The surface this binder covered was mostly helical, a strip of leucine, valine, isoleucine and alanine side chains bordered by polar and charged ones. It belonged to a bacterial zinc finger CHC2-type domain-containing protein. Everything said here about structure or binding came from computation, with no experimental data behind it.

The target sequence was: MGFDRRNLPDAVGYYESEGLKLTGRGKWRTTECKFHGGSDSMRINTDSGAFACMAGCGARGGDVLAYHMAQHGLEFVEAAKALGAWIDDGRPATQHKPTPLSPRQALEVLAVEANLVAIAAANVAHGVVLSQVDLSRVLTASGRITRLVEVFA

The starting design, an 89-residue minibinder, was: DEEDEEELRYLINQLLSLAEEISEEFGKSVAELLERLMEGGSDNIIFEFNKIVRKYFKKGPFSLEIFESMMELLREIIRVFRRIRRRRR

Here is the predicted structure of the unmutated complex.
Amino acid sequence: MGFDRRNLPDAVGYYESEGLKLTGRGKWRTTECKFHGGSDSMRINTDSGAFACMAGCGARGGDVLAYHMAQHGLEFVEAAKALGAWIDDGRPATQHKPTPLSPRQALEVLAVEANLVAIAAANVAHGVVLSQVDLSRVLTASGRITRLVEVFA
Amino acid sequence: DEEDEEELRYLINQLLSLAEEISEEFGKSVAELLERLMEGGSDNIIFEFNKIVRKYFKKGPFSLEIFESMMELLREIIRVFRRIRRRRR
Repeated sequence: MGFDRRNLPDAVGYYESEGLKLTGRGKWRTTECKFHGGSDSMRINTDSGAFACMAGCGARGGDVLAYHMAQHGLEFVEAAKALGAWIDDGRPATQHKPTPLSPRQALEVLAVEANLVAIAAANVAHGVVLSQVDLSRVLTASGRITRLVEVFA
Repeated sequence: DEEDEEELRYLINQLLSLAEEISEEFGKSVAELLERLMEGGSDNIIFEFNKIVRKYFKKGPFSLEIFESMMELLREIIRVFRRIRRRRR
């Protein structure tokens, strides 16, 4: 059980990182459909990441992972890894014991995520306004760090 | 095998190209790190790379996107390097 949906990136941040402009207000936004070329036919759920083309081209899915698979031609595990949602612990969390992540491997992950947050903070101190993509990545780093604490707590 | 060694060279060149976009000095630091990997293995490479990056982002803005791309490449380099070492026993 390597997939952890909690590690999927924020929906708005993900779709904007794919070059889509989300228009409208509220939970469902409108954008272009890159699957058939429609300029305003794709609907995006900003909470779940669900997408559906209203022009009937068949493009639809329940989350950003499904979109990433379809847009880039990736299989499930490949897309989950690309989005940072694949956790190689081999077991359900409720039966978790010291598992495929060794303490050293966990520290390596922590060092990378902490350094990323530090870079973002230093950029702000240098007068850089964080983009939505950068903010989304920082929030993902926070979630990964929290996950690591829960595994070892 | 020859395909793994070609993949390793490709990944190293990709990482060095990104590092040189930061600066020539940063690129040299990363190249020295990769030489240590080839000589002694990968045990501390992630931590050492992070140390190099910390020196540079203190001096000015440092792209998160470039940092992530370099980390992804470094992880792939380590993976391929370890595969090559297993086959040379």

The binder's third helix lay along target L107 through A122, the following loop met N123 and H126, and its fourth helix reached L116, D134 and R137. A script chose the edits, and each round was compared with the best design so far, the reference.

Round one, F47->Y/L64->R, was inferior by the score. Binder F47 had rested against target L107, E108 and A111, whereas tyrosine only grazed A111. Arginine at 64 gained a salt bridge to target D134 and a hydrogen bond to the G56 backbone, but gave up leucine's contacts with I119 and A120. Either loss of nonpolar packing could have been responsible.

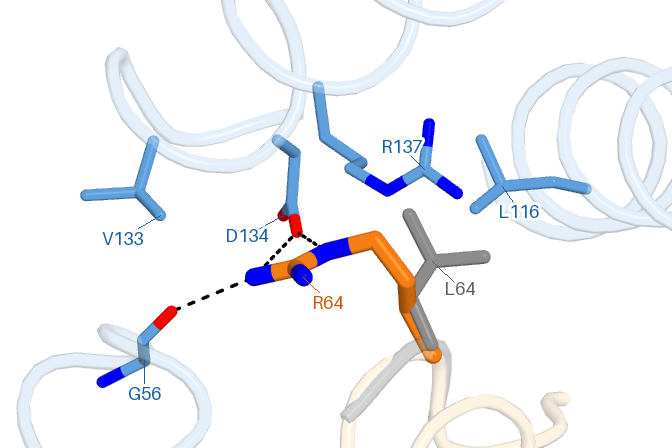
L64->R near target L116, D134 and R137, with the old side chain gray, the new one orange and target residues blue. Here and below, any dashes link polar atoms that lie close in one sampled model; only those that persist from model to model count as bonds in the text.

With I46->L/E68->D in round two, predicted affinity held steady. Leucine lay against target E108 as isoleucine had. The shorter aspartate no longer reached target L116 but kept the salt bridge to R137, suggesting that charge mattered more than length. The reference stayed.

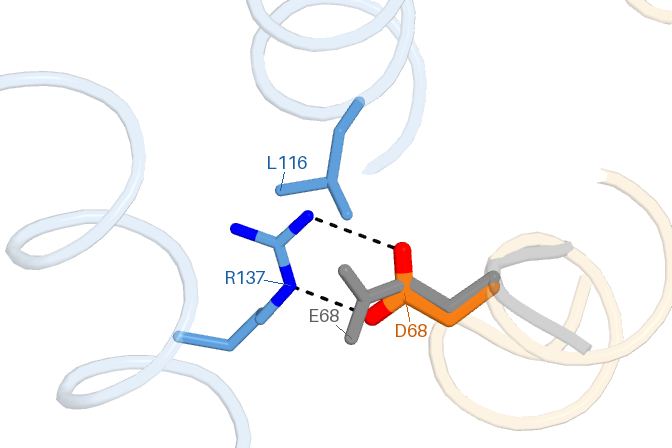
E68->D beside target L116 and R137.

In round three, K59->A/E68->K was predicted to destabilize the complex. Binder residue 59 only brushed target H126 in either form. Lysine at 68, however, lost the salt bridge and put a positive charge near target R137, making it the likelier culprit.

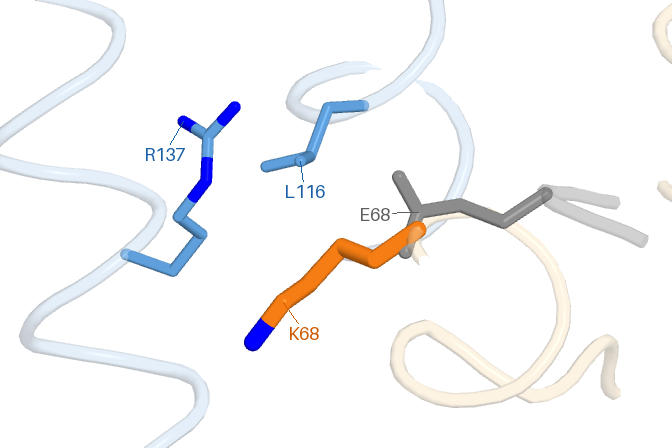
E68->K beside target L116 and R137.

Round four brought L37->M/N50->V, and predicted affinity rose. Binder residue 37 had no steady target contact before or after. On helix three, N50 had hydrogen-bonded to target N115; valine gave up that bond but packed against both N115 and V112. Extra nonpolar contact plausibly explained the gain, though the edits were never separated. This became the reference.

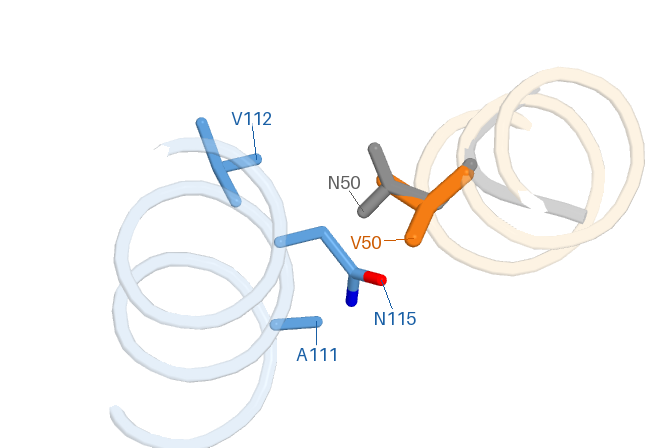
N50->V with target A111, V112 and N115.

F62->Y/E68->K, in round five, made the design far less likely to bind, by the model. The binder's loop residue F62 had leaned on target I119 while its backbone bonded to N123, and E68 had paired with R137. The variant could not be placed reliably, so its contacts were unknown, though the charge reversal was again a suspect.

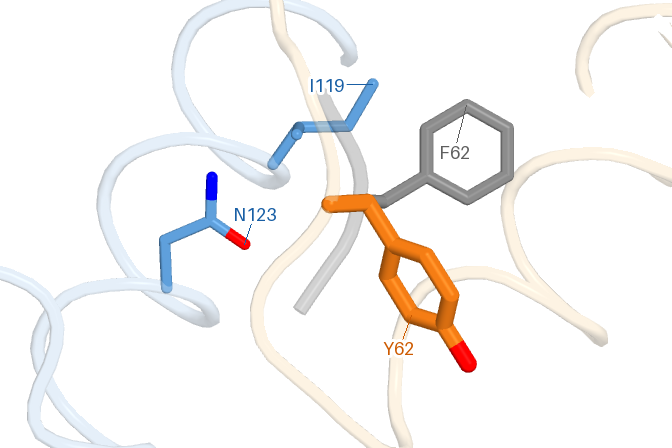
F62->Y near target I119 and N123, with the variant laid onto the earlier design's pose.

Round six, F47->H/L64->I, was about level by the score. Isoleucine preserved leucine's contacts with target L116, I119, A120 and D134. Histidine made no steady contact, and neighboring packing thinned, while binder R54 gained a hydrogen bond to target N115. The ring at 47 thus seemed dispensable, at least in this combination. Neither edit was kept.

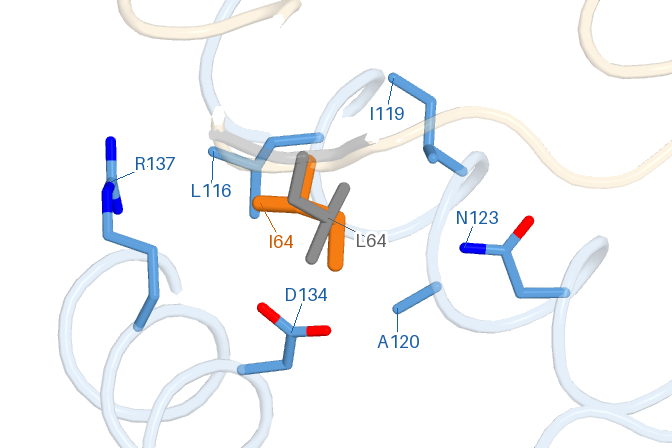
L64->I among target L116, I119, A120 and D134.

Predicted affinity fell in round seven, with F57->Y/F62->Y. Binder residue 57 still lay on target A118, I119 and A122, and residue 62 kept its contacts with I119 and N123. The contacts did not explain the decline, although placing hydroxyl groups against a nonpolar surface can carry a cost.

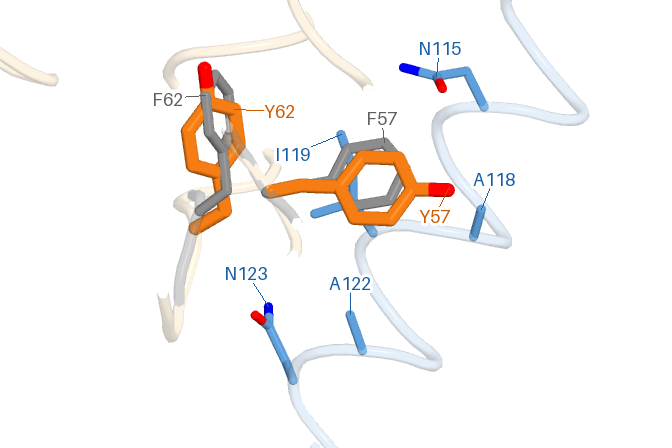
F57->Y/F62->Y with target A118, I119, A122 and N123.

Round eight, F62->K/L64->F, was predicted to destabilize the complex severely. Both original binder residues had packed against target I119, and the variant yielded no trustworthy pose. A charge beside that nonpolar patch, a bulky ring in leucine's place, or both might have been to blame.

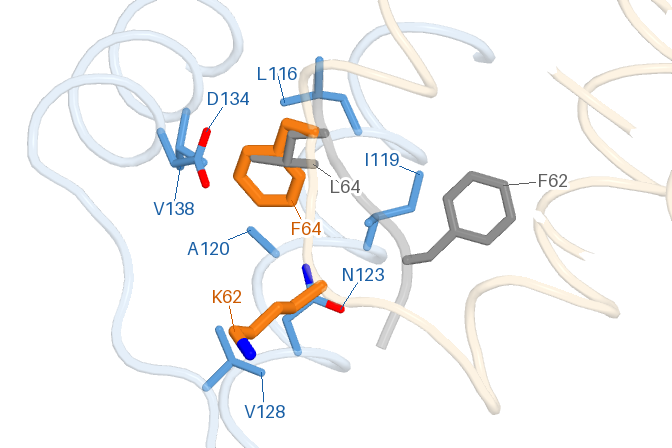
F62->K/L64->F near target L116, I119, N123 and D134, with the variant laid onto the earlier design's pose.

By the model, round nine's I46->Y/L64->R was less likely to bind. Tyrosine kept the contact with target E108 and reached V112, which binder V50 stopped touching. Arginine again traded I119 and A120 for a salt bridge to D134, and sat close to the like charge of target R137. Its two appearances suggested that the bridge could not repay the lost packing.

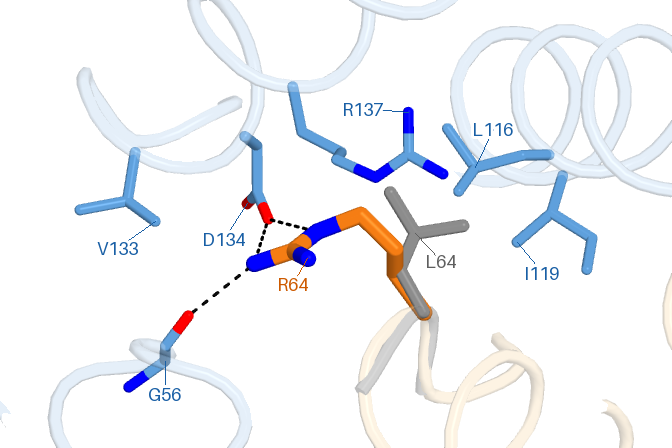
L64->R among target L116, I119, D134 and R137.

In round ten, E7->A/F62->I proved superior by the score. Binder residue 7, on helix one, had no steady target contact in either form. Isoleucine at 62 lost the packing on target I119 but retained the backbone bond to N123, while binder P61 gained contact with N123 and R54 bonded to N115. The loop may have settled better with a smaller nonpolar residue, but neither edit could be credited alone. Both entered the reference.

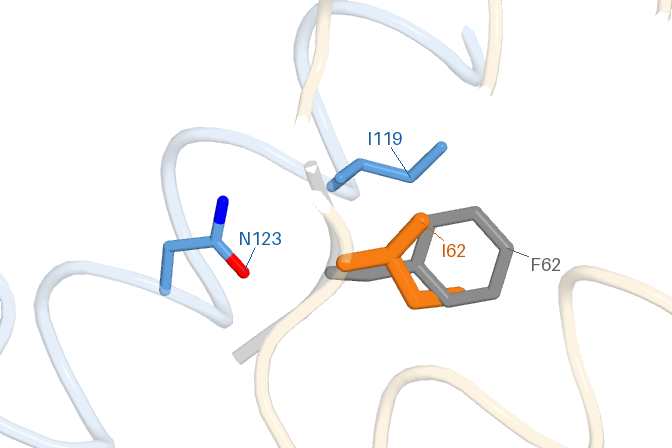
F62->I beside target I119 and N123.

F67->Y/E68->D, in round eleven, was predicted to stabilize the complex. On helix four, tyrosine kept phenylalanine's packing against target V112, L116 and I119, and added hydrogen bonds to N115 and the V112 backbone, while binder R54 left N115. Aspartate maintained the salt bridge to R137. Since E68->D had been part of a neutral pair earlier, the tyrosine, whose hydroxyl found partners, was the likelier source of the gain. The pair was carried forward.

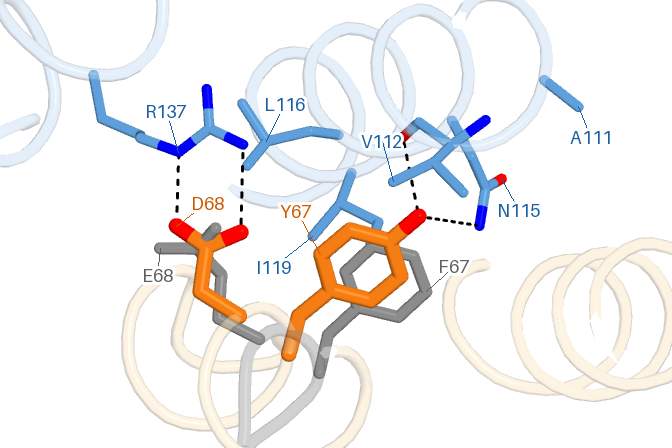
F67->Y/E68->D with target V112, N115, L116, I119 and R137.

Round twelve, K59->L/S69->E, left predicted affinity essentially unchanged. Binder residue 59 still only skimmed target H126. Glutamate at 69 touched target R60, where serine had no steady partner, but formed no salt bridge. These peripheral edits were dropped.

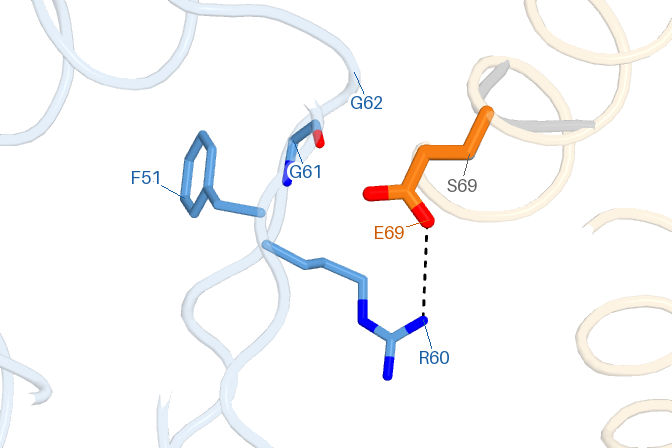
S69->E near target R60, G61 and G62.

Q14->M/M71->Y was neither superior nor inferior by the score in round thirteen. Binder residue 14 lost a faint contact with target D63, and tyrosine at 71 rested on V112 as methionine had. The pose shifted, apparently making room for the ring without benefit, and the reference stood.

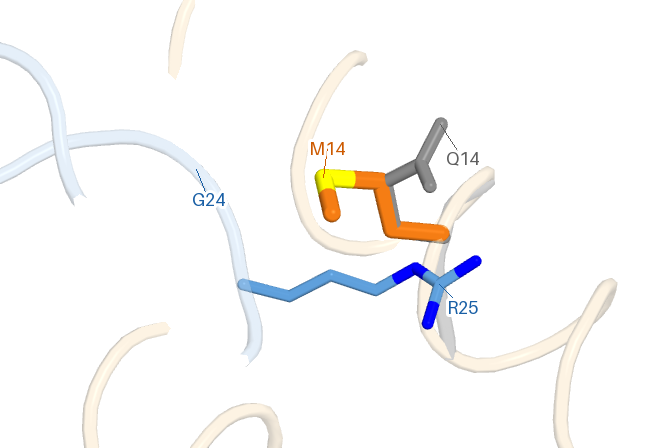
Q14->M near target G24 and R25.

With P61->S/L64->W in round fourteen, predicted affinity fell sharply. Proline had nestled against target N123, H126 and V128, whereas serine scarcely reached the first two. Tryptophan hydrogen-bonded to target D134 and touched V133 and R137, but left I119 and A120. The pose moved, and binder Y67 lost its bond to N115. A looser loop and an oversized side chain could both have contributed.

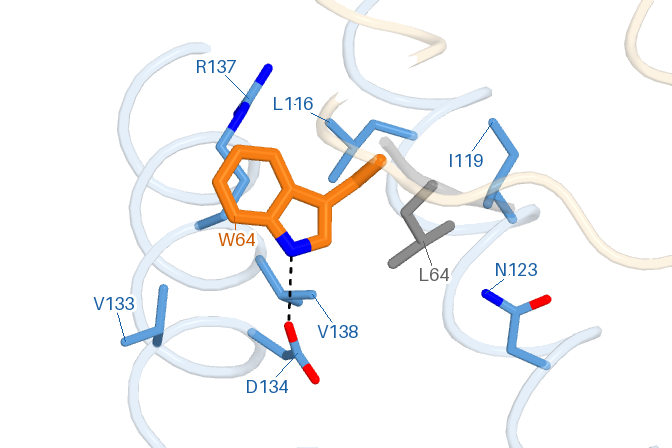
L64->W among target L116, I119, V133, D134 and R137.

Round fifteen, L11->I/F57->L, was about as likely to bind as the reference, by the model. Binder residue 11 remained without a steady target contact. Despite a shift in pose, leucine at 57 kept the packing on target A118, I119 and A122 and the backbone bond to H126, so an aromatic ring appeared unnecessary. The edits were not adopted.

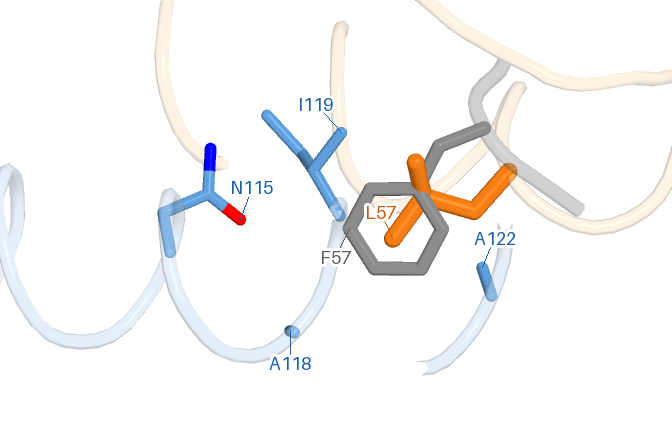
L57, from the F57->L edit, with target A118, I119 and A122.

The best design was therefore the one from round eleven, carrying E7->A/L37->M/N50->V/F62->I/F67->Y/E68->D. It was far superior to the start by the score, and its interface was predicted with confidence.

Its sequence was: DEEDEEALRYLINQLLSLAEEISEEFGKSVAELLERMMEGGSDNIIFEFVKIVRKYFKKGPISLEIYDSMMELLREIIRVFRRIRRRRR

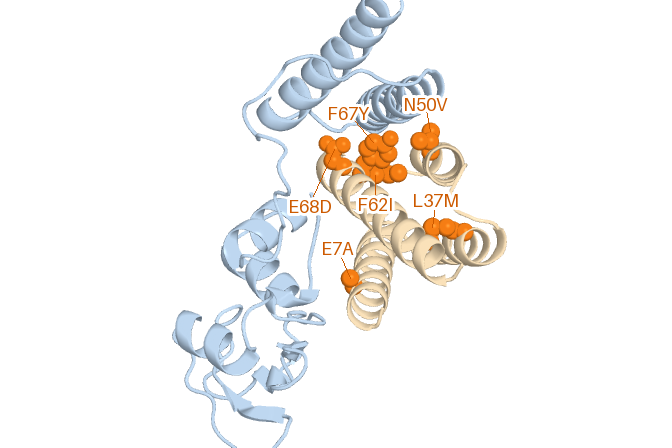
The whole final complex, with the target pale blue, the binder pale orange and side chains that differed from the start as orange spheres.

What the predictions favored was nonpolar cover for the target's V112 to A122 strip, with polar groups where they had partners. On the binder, that meant valine at 50, phenylalanine or leucine at 57, and leucine or isoleucine at 64. Tyrosine suited 67, where it could both pack and hydrogen-bond, and an acid of either length suited 68, opposite target R137. The favored loop had proline at 61 and isoleucine at 62, with backbone bonds to target N123 and H126. Binder D43 and N44 bonded to target R104 and binder Y10 to D63, but these were never varied, while 46, 47 and 71 each tolerated a substitution.

The predictions argued against lysine at 68, arginine or large rings at 64, tyrosine or lysine at 62, and serine at 61. Because edits always came in pairs, those warnings were inferences, best supported where a substitution recurred with different partners.